A histidine, whose ring can donate or accept hydrogen bonds and also offers a flat face for packing, stood out on the helical surface considered here. It belonged to the target, a histidine kinase (possibly just one domain of it) from an unclassified Novosphingobium.

Target sequence: MTDVLRRTFADITARLEEAHSLAVEGQNRDNTPDMHRVIIGHLVNGLTGLHGTLIAMSAEIDRQGV

Starting nanobody (VHH): EVQLVESGGGLVQAGGSLRLSCAASGSISNIHLTGWYRQAPGKQRVVVASITSLDNTEYSNSVKGRFTISRDNAKNTVYLQMNSLKPEDTAVYYCWLFLAGLGRYWGQGTQVTVSS

Here is the predicted structure of the unmutated complex.
Amino acid sequence: MTDVLRRTFADITARLEEAHSLAVEGQNRDNTPDMHRVIIGHLVNGLTGLHGTLIAMSAEIDRQGV
Amino acid sequence: EVQLVESGGGLVQAGGSLRLSCAASGSISNIHLTGWYRQAPGKQRVVVASITSLDNTEYSNSVKGRFTISRDNAKNTVYLQMNSLKPEDTAVYYCWLFLAGLGRYWGQGTQVTVSS
Repeated sequence: MTDVLRRTFADITARLEEAHSLAVEGQNRDNTPDMHRVIIGHLVNGLTGLHGTLIAMSAEIDRQGV
Repeated sequence: EVQLVESGGGLVQAGGSLRLSCAASGSISNIHLTGWYRQAPGKQRVVVASITSLDNTEYSNSVKGRFTISRDNAKNTVYLQMNSLKPEDTAVYYCWLFLAGLGRYWGQGTQVTVSS
């Protein structure tokens, strides 16, 4: 169980780093509207997945603490 | 300095396949987002495929199911496998990549011509 949580937090770290990089690239003045759409699409998909992962983790921790 | 070299373009009949390659040379440490644009004569450049450092992919609706983007980190190479090609896929295809902190780079492009 502890090893699963550590791997899940490592995955969260990687996904947050990717989201951060995508947001930084979104600030580039050379972005076209099409490039903004691509960046936002990857952010939406990544953050939606991360949100679901966090909800599942929170639920699992609550089950174990009860 | 980063240089991008595209290859694999050419003339192909409708229904055929091509595999484009984009090799990056120079000091490359962090590619966060990379992909392919295409530009047909008289039209705007359109992103057709992209892939993140975590291998999440996105495709334009016009190529979804027919094109597959992939990467080989050991070779610093990004591929675009193009199957079931149609005349409307005719364009110059450019690869591009985003390096953290340095911005966006793209190559000179490779022509893909799909005859009916």

All structures were computed, as was every verdict on whether binding rose, fell or held; nothing was measured. Mutations were always in the nanobody, numbered sequentially rather than by an antibody scheme. Each mutant was made from, and compared with, the best design so far, called the incumbent. The first incumbent was the starting design, which the model could not place confidently on the target.

## Mutant 1: Leu54Asp

Leu54Asp, in CDR2, left the nanobody about as likely to bind, by the model. Neither version settled into a reliable pose, so exchanging a hydrophobic side chain for an acid revealed little. The starting design remained the incumbent.

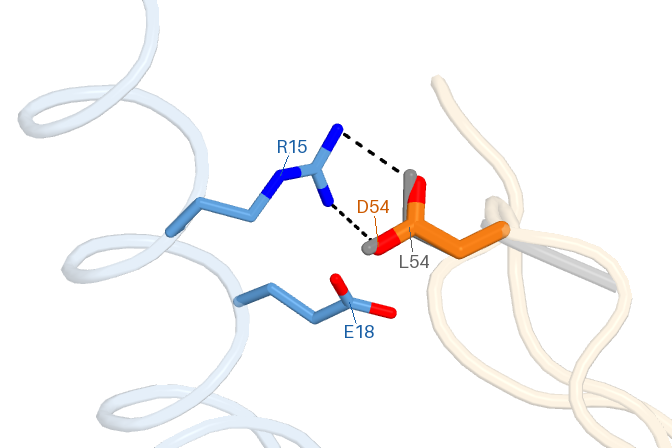
Leu54Asp near target Arg15 and Glu18, with the old binder laid onto the new pose, the old side chain gray, the new one orange and target residues blue. Dashes in these pictures mark polar contacts in a single prediction; the text goes by what most predictions agree on, which may be fewer bonds.

## Mutant 2: Ser53Ala + Asn56Gln

Ser53Ala + Asn56Gln made binding more likely, by the model, and both were carried forward. A defined pose emerged, with the backbone of Ala53 hydrogen-bonded to target Glu18. Gln56 lay against target His42 and Asn45, and hydrogen-bonded to the His42 side chain and the backbone of His42 and Gly46. Its extra methylene may have brought the amide within reach, although either CDR2 mutation could have contributed.

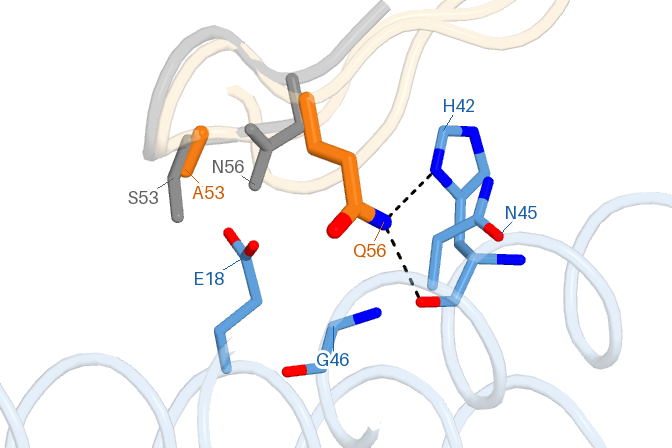
Ser53Ala and Asn56Gln with target Glu18, His42, Asn45 and Gly46.

## Mutant 3: Leu54Ile

With Leu54Ile, the model rated the nanobody less likely to bind. Leu54 had rested on target Arg15 and Glu18 while its backbone hydrogen-bonded to Glu18, but the mutant had no dependable pose. Isoleucine is equally large and branches closer to the backbone, so shape probably mattered here. The incumbent stayed.

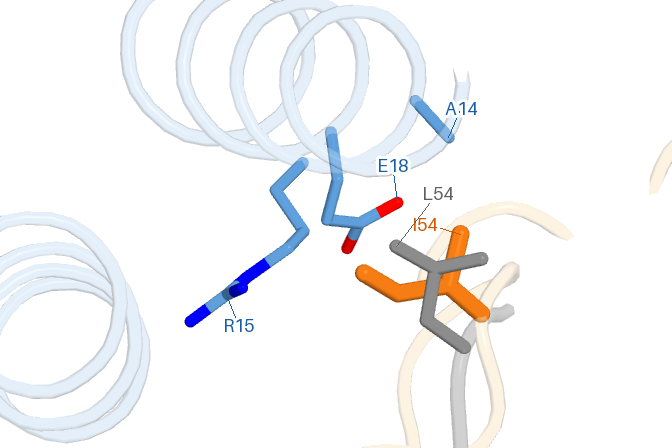
Leu54Ile beside target Ala14, Arg15 and Glu18.

## Mutant 4: Thr52Ser

Thr52Ser lowered the modelled likelihood of binding and was dropped. In CDR2, Thr52 had hydrogen-bonded to target Glu18 and packed against both Glu18 and His42. Serine retained the hydroxyl, yet the pose became uncertain, suggesting that threonine's methyl group filled space or held the hydroxyl in position.

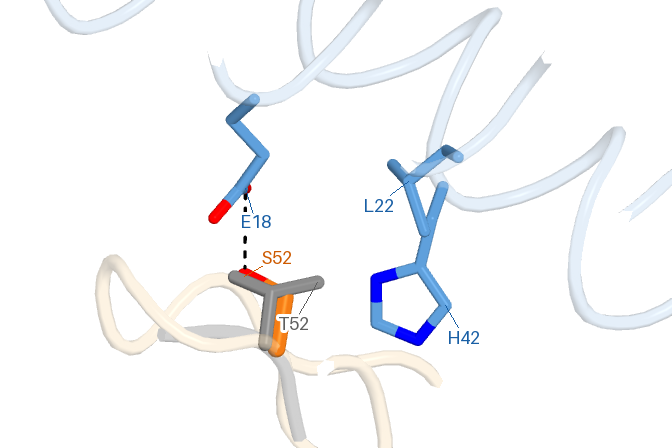
Thr52Ser among target Glu18, Leu22 and His42.

## Mutant 5: Glu58Thr + Arg104Ser

The Glu58Thr + Arg104Ser mutant was less likely to bind, by the model. Glu58 in CDR2 had lain over target Gly41 and His42 and hydrogen-bonded to Asn45, while Arg104 in CDR3 had hydrogen-bonded to target Asn31. With both shortened, no convincing pose remained. Lost reach at either position could have been responsible, and neither mutation was kept.

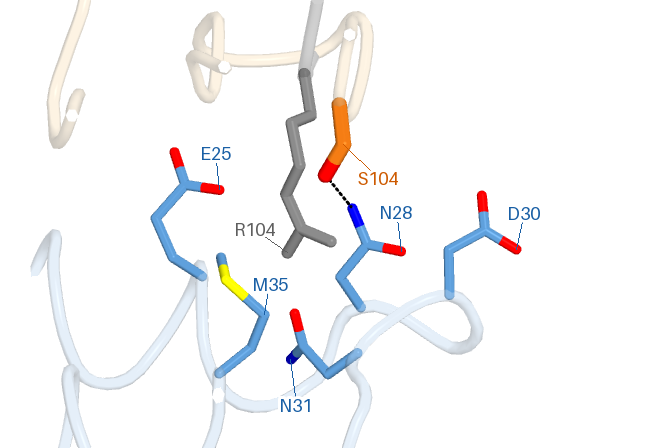
Arg104Ser near target Glu25, Asn28, Asp30, Asn31 and Met35.

## Mutant 6: His32Thr + Leu33Tyr

His32Thr + Leu33Tyr, in CDR1, made binding less likely in the model and was discarded. The nanobody's His32 had only grazed target Ser21, whereas Leu33 had packed against target Leu22. The mutant could not be placed reliably. A bulky tyrosine may have spoiled the leucine pairing, but its effect was not tested alone.

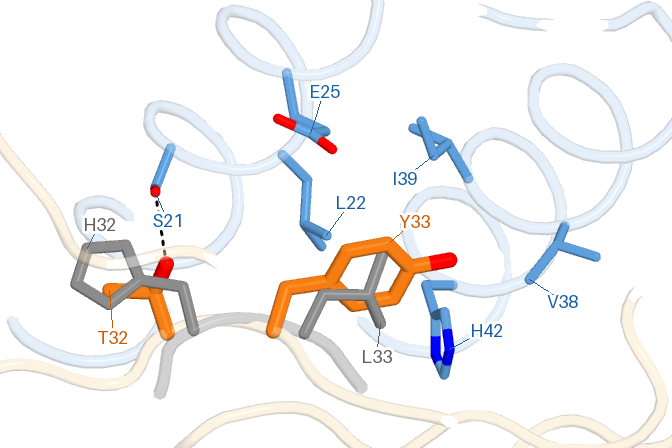
His32Thr and Leu33Tyr with target Ser21, Leu22, Glu25 and His42.

## Mutant 7: His32Arg

His32Arg made the nanobody far more likely to bind, by the model, and joined the incumbent. Where histidine had merely brushed target Ser21, arginine hydrogen-bonded to it, packed along Val24 and Glu25, and formed a salt bridge with Glu25. A long, positive side chain evidently suited this acidic spot.

Contacts also appeared elsewhere. The nanobody's Leu54 reached target Ala14, its Phe98 met target Met35, and its Arg104 hydrogen-bonded to the backbone of target Glu25.

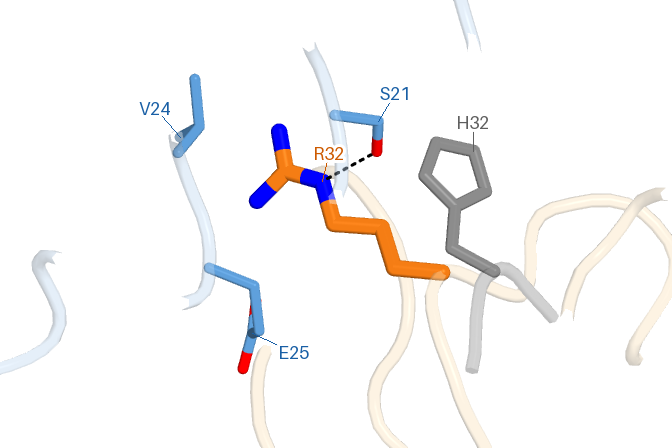
His32Arg beside target Ser21, Val24 and Glu25.

## Mutant 8: Ala53Val + Arg104Glu

After Ala53Val + Arg104Glu, predicted binding was far less likely, and the incumbent stood. Ala53 had offered a backbone hydrogen bond to target Glu18. Arg104 had engaged target Glu25 through a salt bridge and a hydrogen bond, packed on Asn28 and hydrogen-bonded to Asn31. No trustworthy pose survived. Placing an acid near Glu25 plausibly caused repulsion, though valine may also have crowded CDR2.

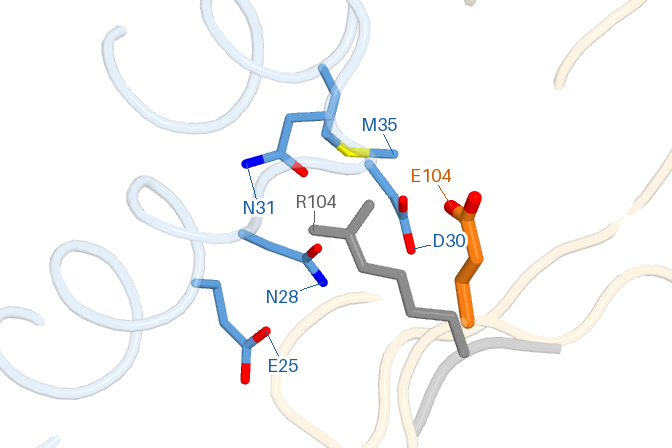
Arg104Glu near target Glu25, Asn28, Asp30 and Asn31.

## Mutant 9: Phe98Tyr

The model judged Phe98Tyr, in CDR3, far less likely to bind. Tyrosine preserved the ring's packing on target Glu25 and Met35 and added a hydrogen bond to Asn31. However, Arg104 lost its salt bridge and hydrogen bond to target Glu25, bonding to the Asp30 backbone instead, and Arg32 lost its hydrogen bond to target Ser21. The new hydroxyl seemed to disrupt more than it supplied, so Phe98 stayed.

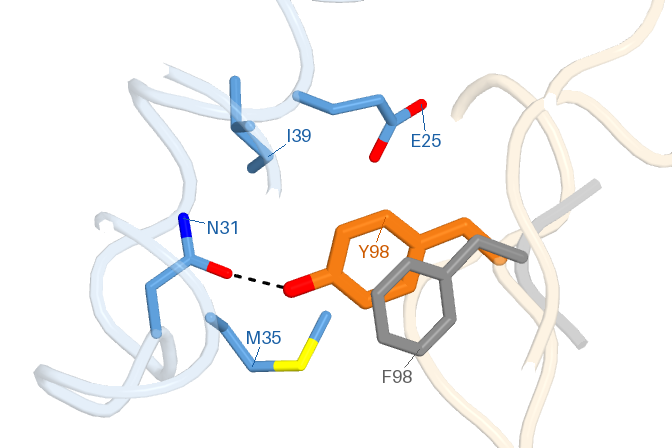
Phe98Tyr with target Glu25, Asn31, Met35 and Ile39.

## Mutant 10: Gln56Ser + Arg104Lys

Gln56Ser + Arg104Lys was far less likely to bind, by the model, and was set aside. Ser56 hydrogen-bonded to target His42 and Asn45 but lacked glutamine's bonds to the target backbone. Lys104 gave up arginine's contacts with target Glu25, Asn28 and Asn31, and only skimmed Met35. The contacts from Arg32 to target Ser21 and from Leu54 to target Ala14 also disappeared. Either mutation could have driven the decline.

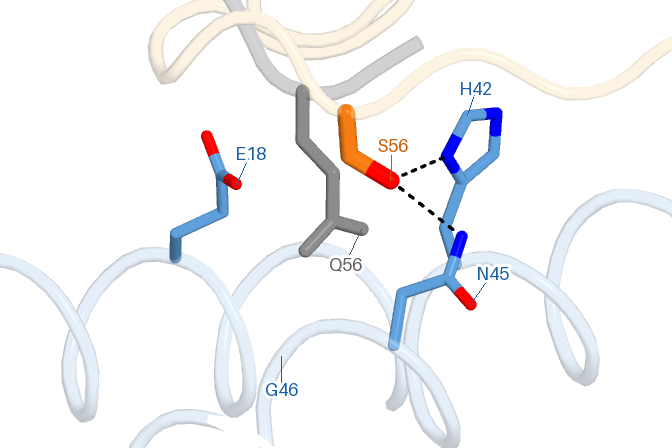
Gln56Ser beside target Glu18, His42, Asn45 and Gly46.

## Mutant 11: Gln56Asn + Glu58Lys

With Gln56Asn + Glu58Lys, the computed chance of binding fell sharply, leaving the incumbent in place. Asn56 hydrogen-bonded to target Glu18 instead of His42 and Gly46, perhaps because it was too short. Lys58 still covered target Gly41 and His42 but made no hydrogen bond to Asn45, and Arg32 lost its bond to target Ser21. The two mutations could not be disentangled.

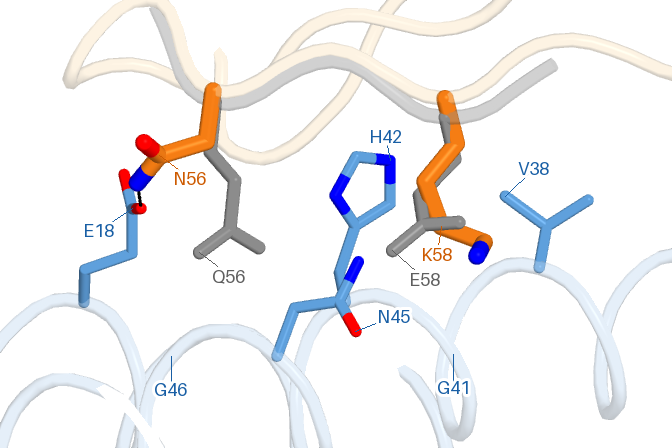
Gln56Asn and Glu58Lys with target Glu18, Gly41, His42, Asn45 and Gly46.

## Mutant 12: Leu54Arg + Trp96Arg

Leu54Arg + Trp96Arg left the nanobody far less likely to bind in the model, and neither was retained. Leu54 had covered target Ala14, Arg15 and Glu18, and Trp96 in CDR3 had rested on target Met35. Both hydrophobic side chains became charged, and the pose was no longer credible. Repulsion from Arg15 or lost packing on Met35 could explain this.

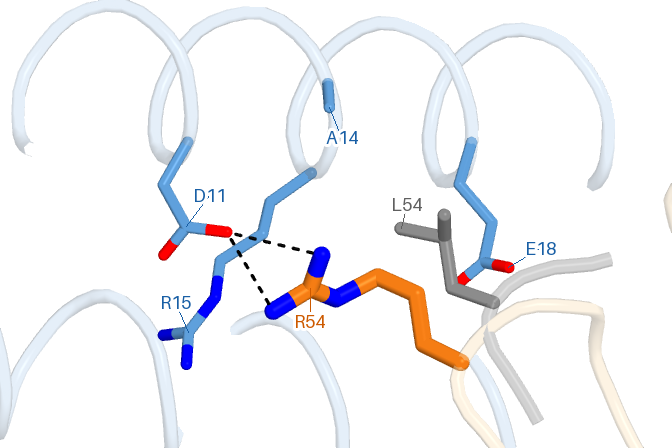
Leu54Arg near target Asp11, Ala14, Arg15 and Glu18.

## Mutant 13: Thr34Ser + Gln56Asn

By the model, Thr34Ser + Gln56Asn was far less likely to bind, and the incumbent held. Neither threonine nor serine at CDR1 position 34 touched the target consistently. Asn56 again turned from target His42 to Glu18. Arg32 lost its hydrogen bond to target Ser21 and its salt bridge with Glu25, and Leu54 slipped off target Ala14. The repeated switch pointed toward a need for glutamine's length, though an indirect effect of Ser34 remained possible.

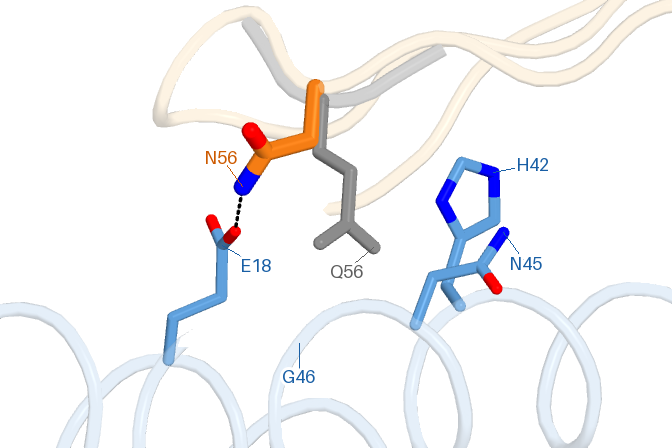
Gln56Asn with target Glu18, His42, Asn45 and Gly46.

## Mutant 14: Leu33Tyr + Ile51Gln

Leu33Tyr + Ile51Gln greatly reduced the predicted likelihood of binding and was not adopted. Leu33 had nestled against target Leu22 and His42, while Ile51 in CDR2 had scarcely met His42. As in the earlier Tyr33 mutant, no firm pose was found. Crowding by the ring was plausible, but so was disturbance of the nanobody's own packing by a polar residue at 51.

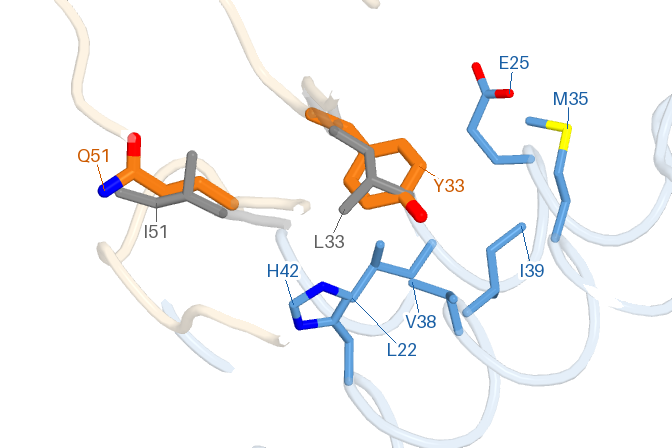
Leu33Tyr and Ile51Gln near target Leu22, Val38, Ile39 and His42.

## Mutant 15: Ser50Thr + Phe98Trp

Binding became far less likely, by the model, with Ser50Thr + Phe98Trp, so both were dropped. Thr50 kept serine's hydrogen bond to target His42 and added packing on Val38 and His42. Trp98 stayed on target Glu25 but exchanged Met35 for Ser21. Arg32 lost its packing and salt bridge with target Glu25, and Arg104 its hydrogen bond to that residue's backbone. As with tyrosine, a larger ring may have unsettled the arginines, although Thr50 could not be cleared.

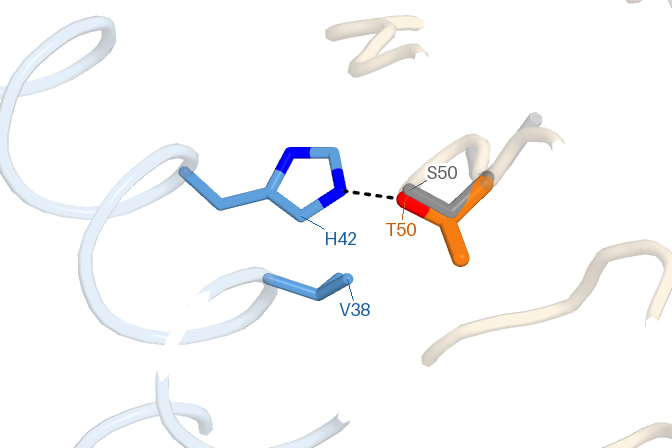
Ser50Thr beside target Val38 and His42.

## Mutant 16: Leu54Lys + Arg104Phe

The model found Leu54Lys + Arg104Phe far less likely to bind, and the incumbent was unchanged. The mutant had no well-defined pose. Lysine put a positive charge where leucine had packed on target Arg15, and phenylalanine could not reproduce arginine's polar bonds to target Glu25 and Asn31. Either mismatch might have sufficed.

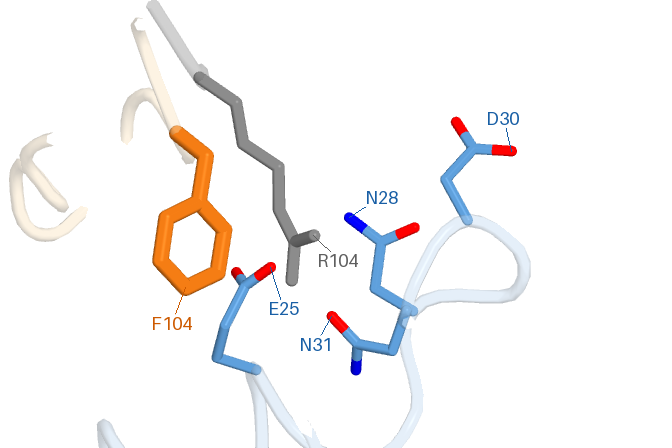
Arg104Phe near target Glu25, Asn28, Asp30 and Asn31.

## Mutant 17: Arg104Lys

Arg104Lys alone made the nanobody far less likely to bind, by the model. Lysine lost the contacts with target Glu25, Asn28 and Asn31, and instead lay against Asp30, hydrogen-bonding to its backbone. Charge was therefore not enough. Arginine, which was kept, probably fitted because its broad guanidinium group can serve several partners at once.

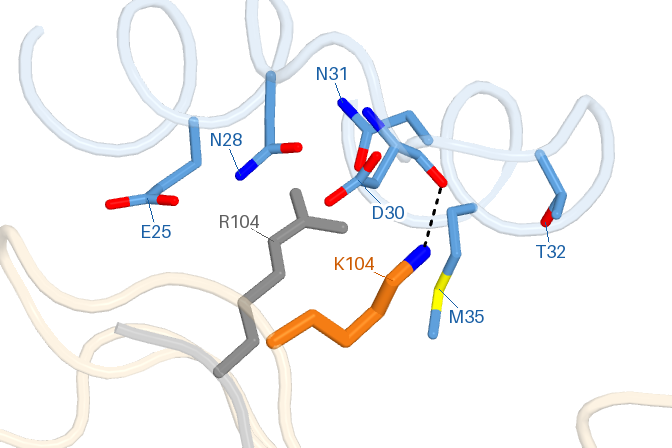
Arg104Lys among target Glu25, Asn28, Asp30 and Asn31.

## Mutant 18: Glu58Arg + Leu102Gly

Glu58Arg + Leu102Gly was more likely to bind, by the model, and became the incumbent. Arg58 gave up the hydrogen bond to target Asn45 but extended its packing from Gly41 and His42 to Val38. CDR3 position 102 made no lasting target contact before or after.

Ser50 and Gln56 gained packing on target His42, and Arg32 gained a hydrogen bond to the backbone of target Ser21. Meanwhile, Gln56 and Arg104 lost their bonds to the backbone of target Gly46 and Glu25, respectively. Closer packing around His42 may have outweighed these losses, but glycine could also have helped by freeing its loop.

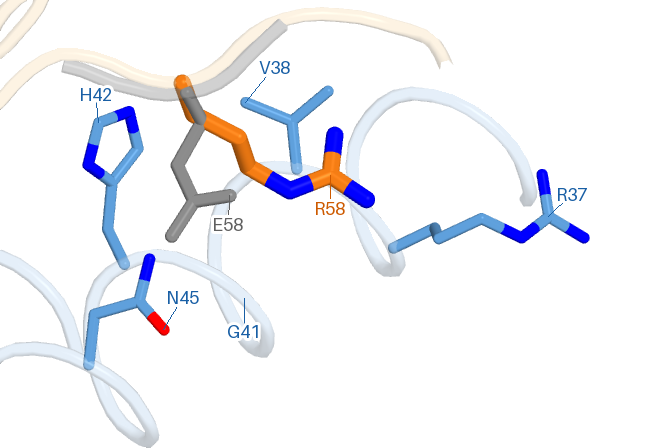
Glu58Arg with target Arg37, Val38, Gly41, His42 and Asn45.

## What the target favored

The best design combined His32Arg + Ser53Ala + Asn56Gln + Glu58Arg + Leu102Gly. By the model, it was far more likely to bind than the start, and its interface was predicted with confidence.

Final sequence: EVQLVESGGGLVQAGGSLRLSCAASGSISNIRLTGWYRQAPGKQRVVVASITALDQTRYSNSVKGRFTISRDNAKNTVYLQMNSLKPEDTAVYYCWLFLAGGGRYWGQGTQVTVSS

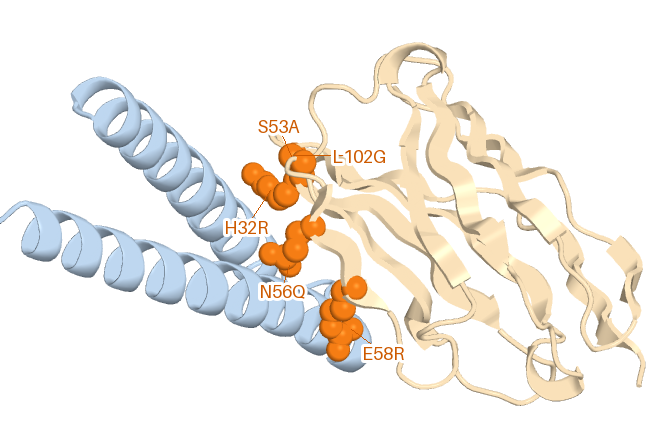
The final complex, with the target pale blue, the binder pale orange and side chains that differ from the start as orange spheres.

The predictions favored surrounding target His42 with a small hydroxyl at binder position 50, a long amide at 56, and packing from Leu33 and Arg58. Target Glu18 suited the hydroxyl and methyl of Thr52, backbone hydrogen bonds from Ala53 and Leu54, and the particular shape of that leucine. Target Glu25 called for arginines at both 32 and 104, with phenylalanine at 98. Phe98 and Trp96 covered target Met35, while framework Val47 rested on target Asp34 and Val38.

The clearest things to avoid, each tested alone, were serine at 52, isoleucine at 54, tyrosine at 98 and lysine at 104. Paired mutations also argued, less firmly, against shortening 56, placing large rings at 33 or 98, or adding positive charge at 54 or 96. Above all, the predictions favored preserving the contacts around Glu18, Glu25 and His42 together, since even conservative substitutions could disturb them.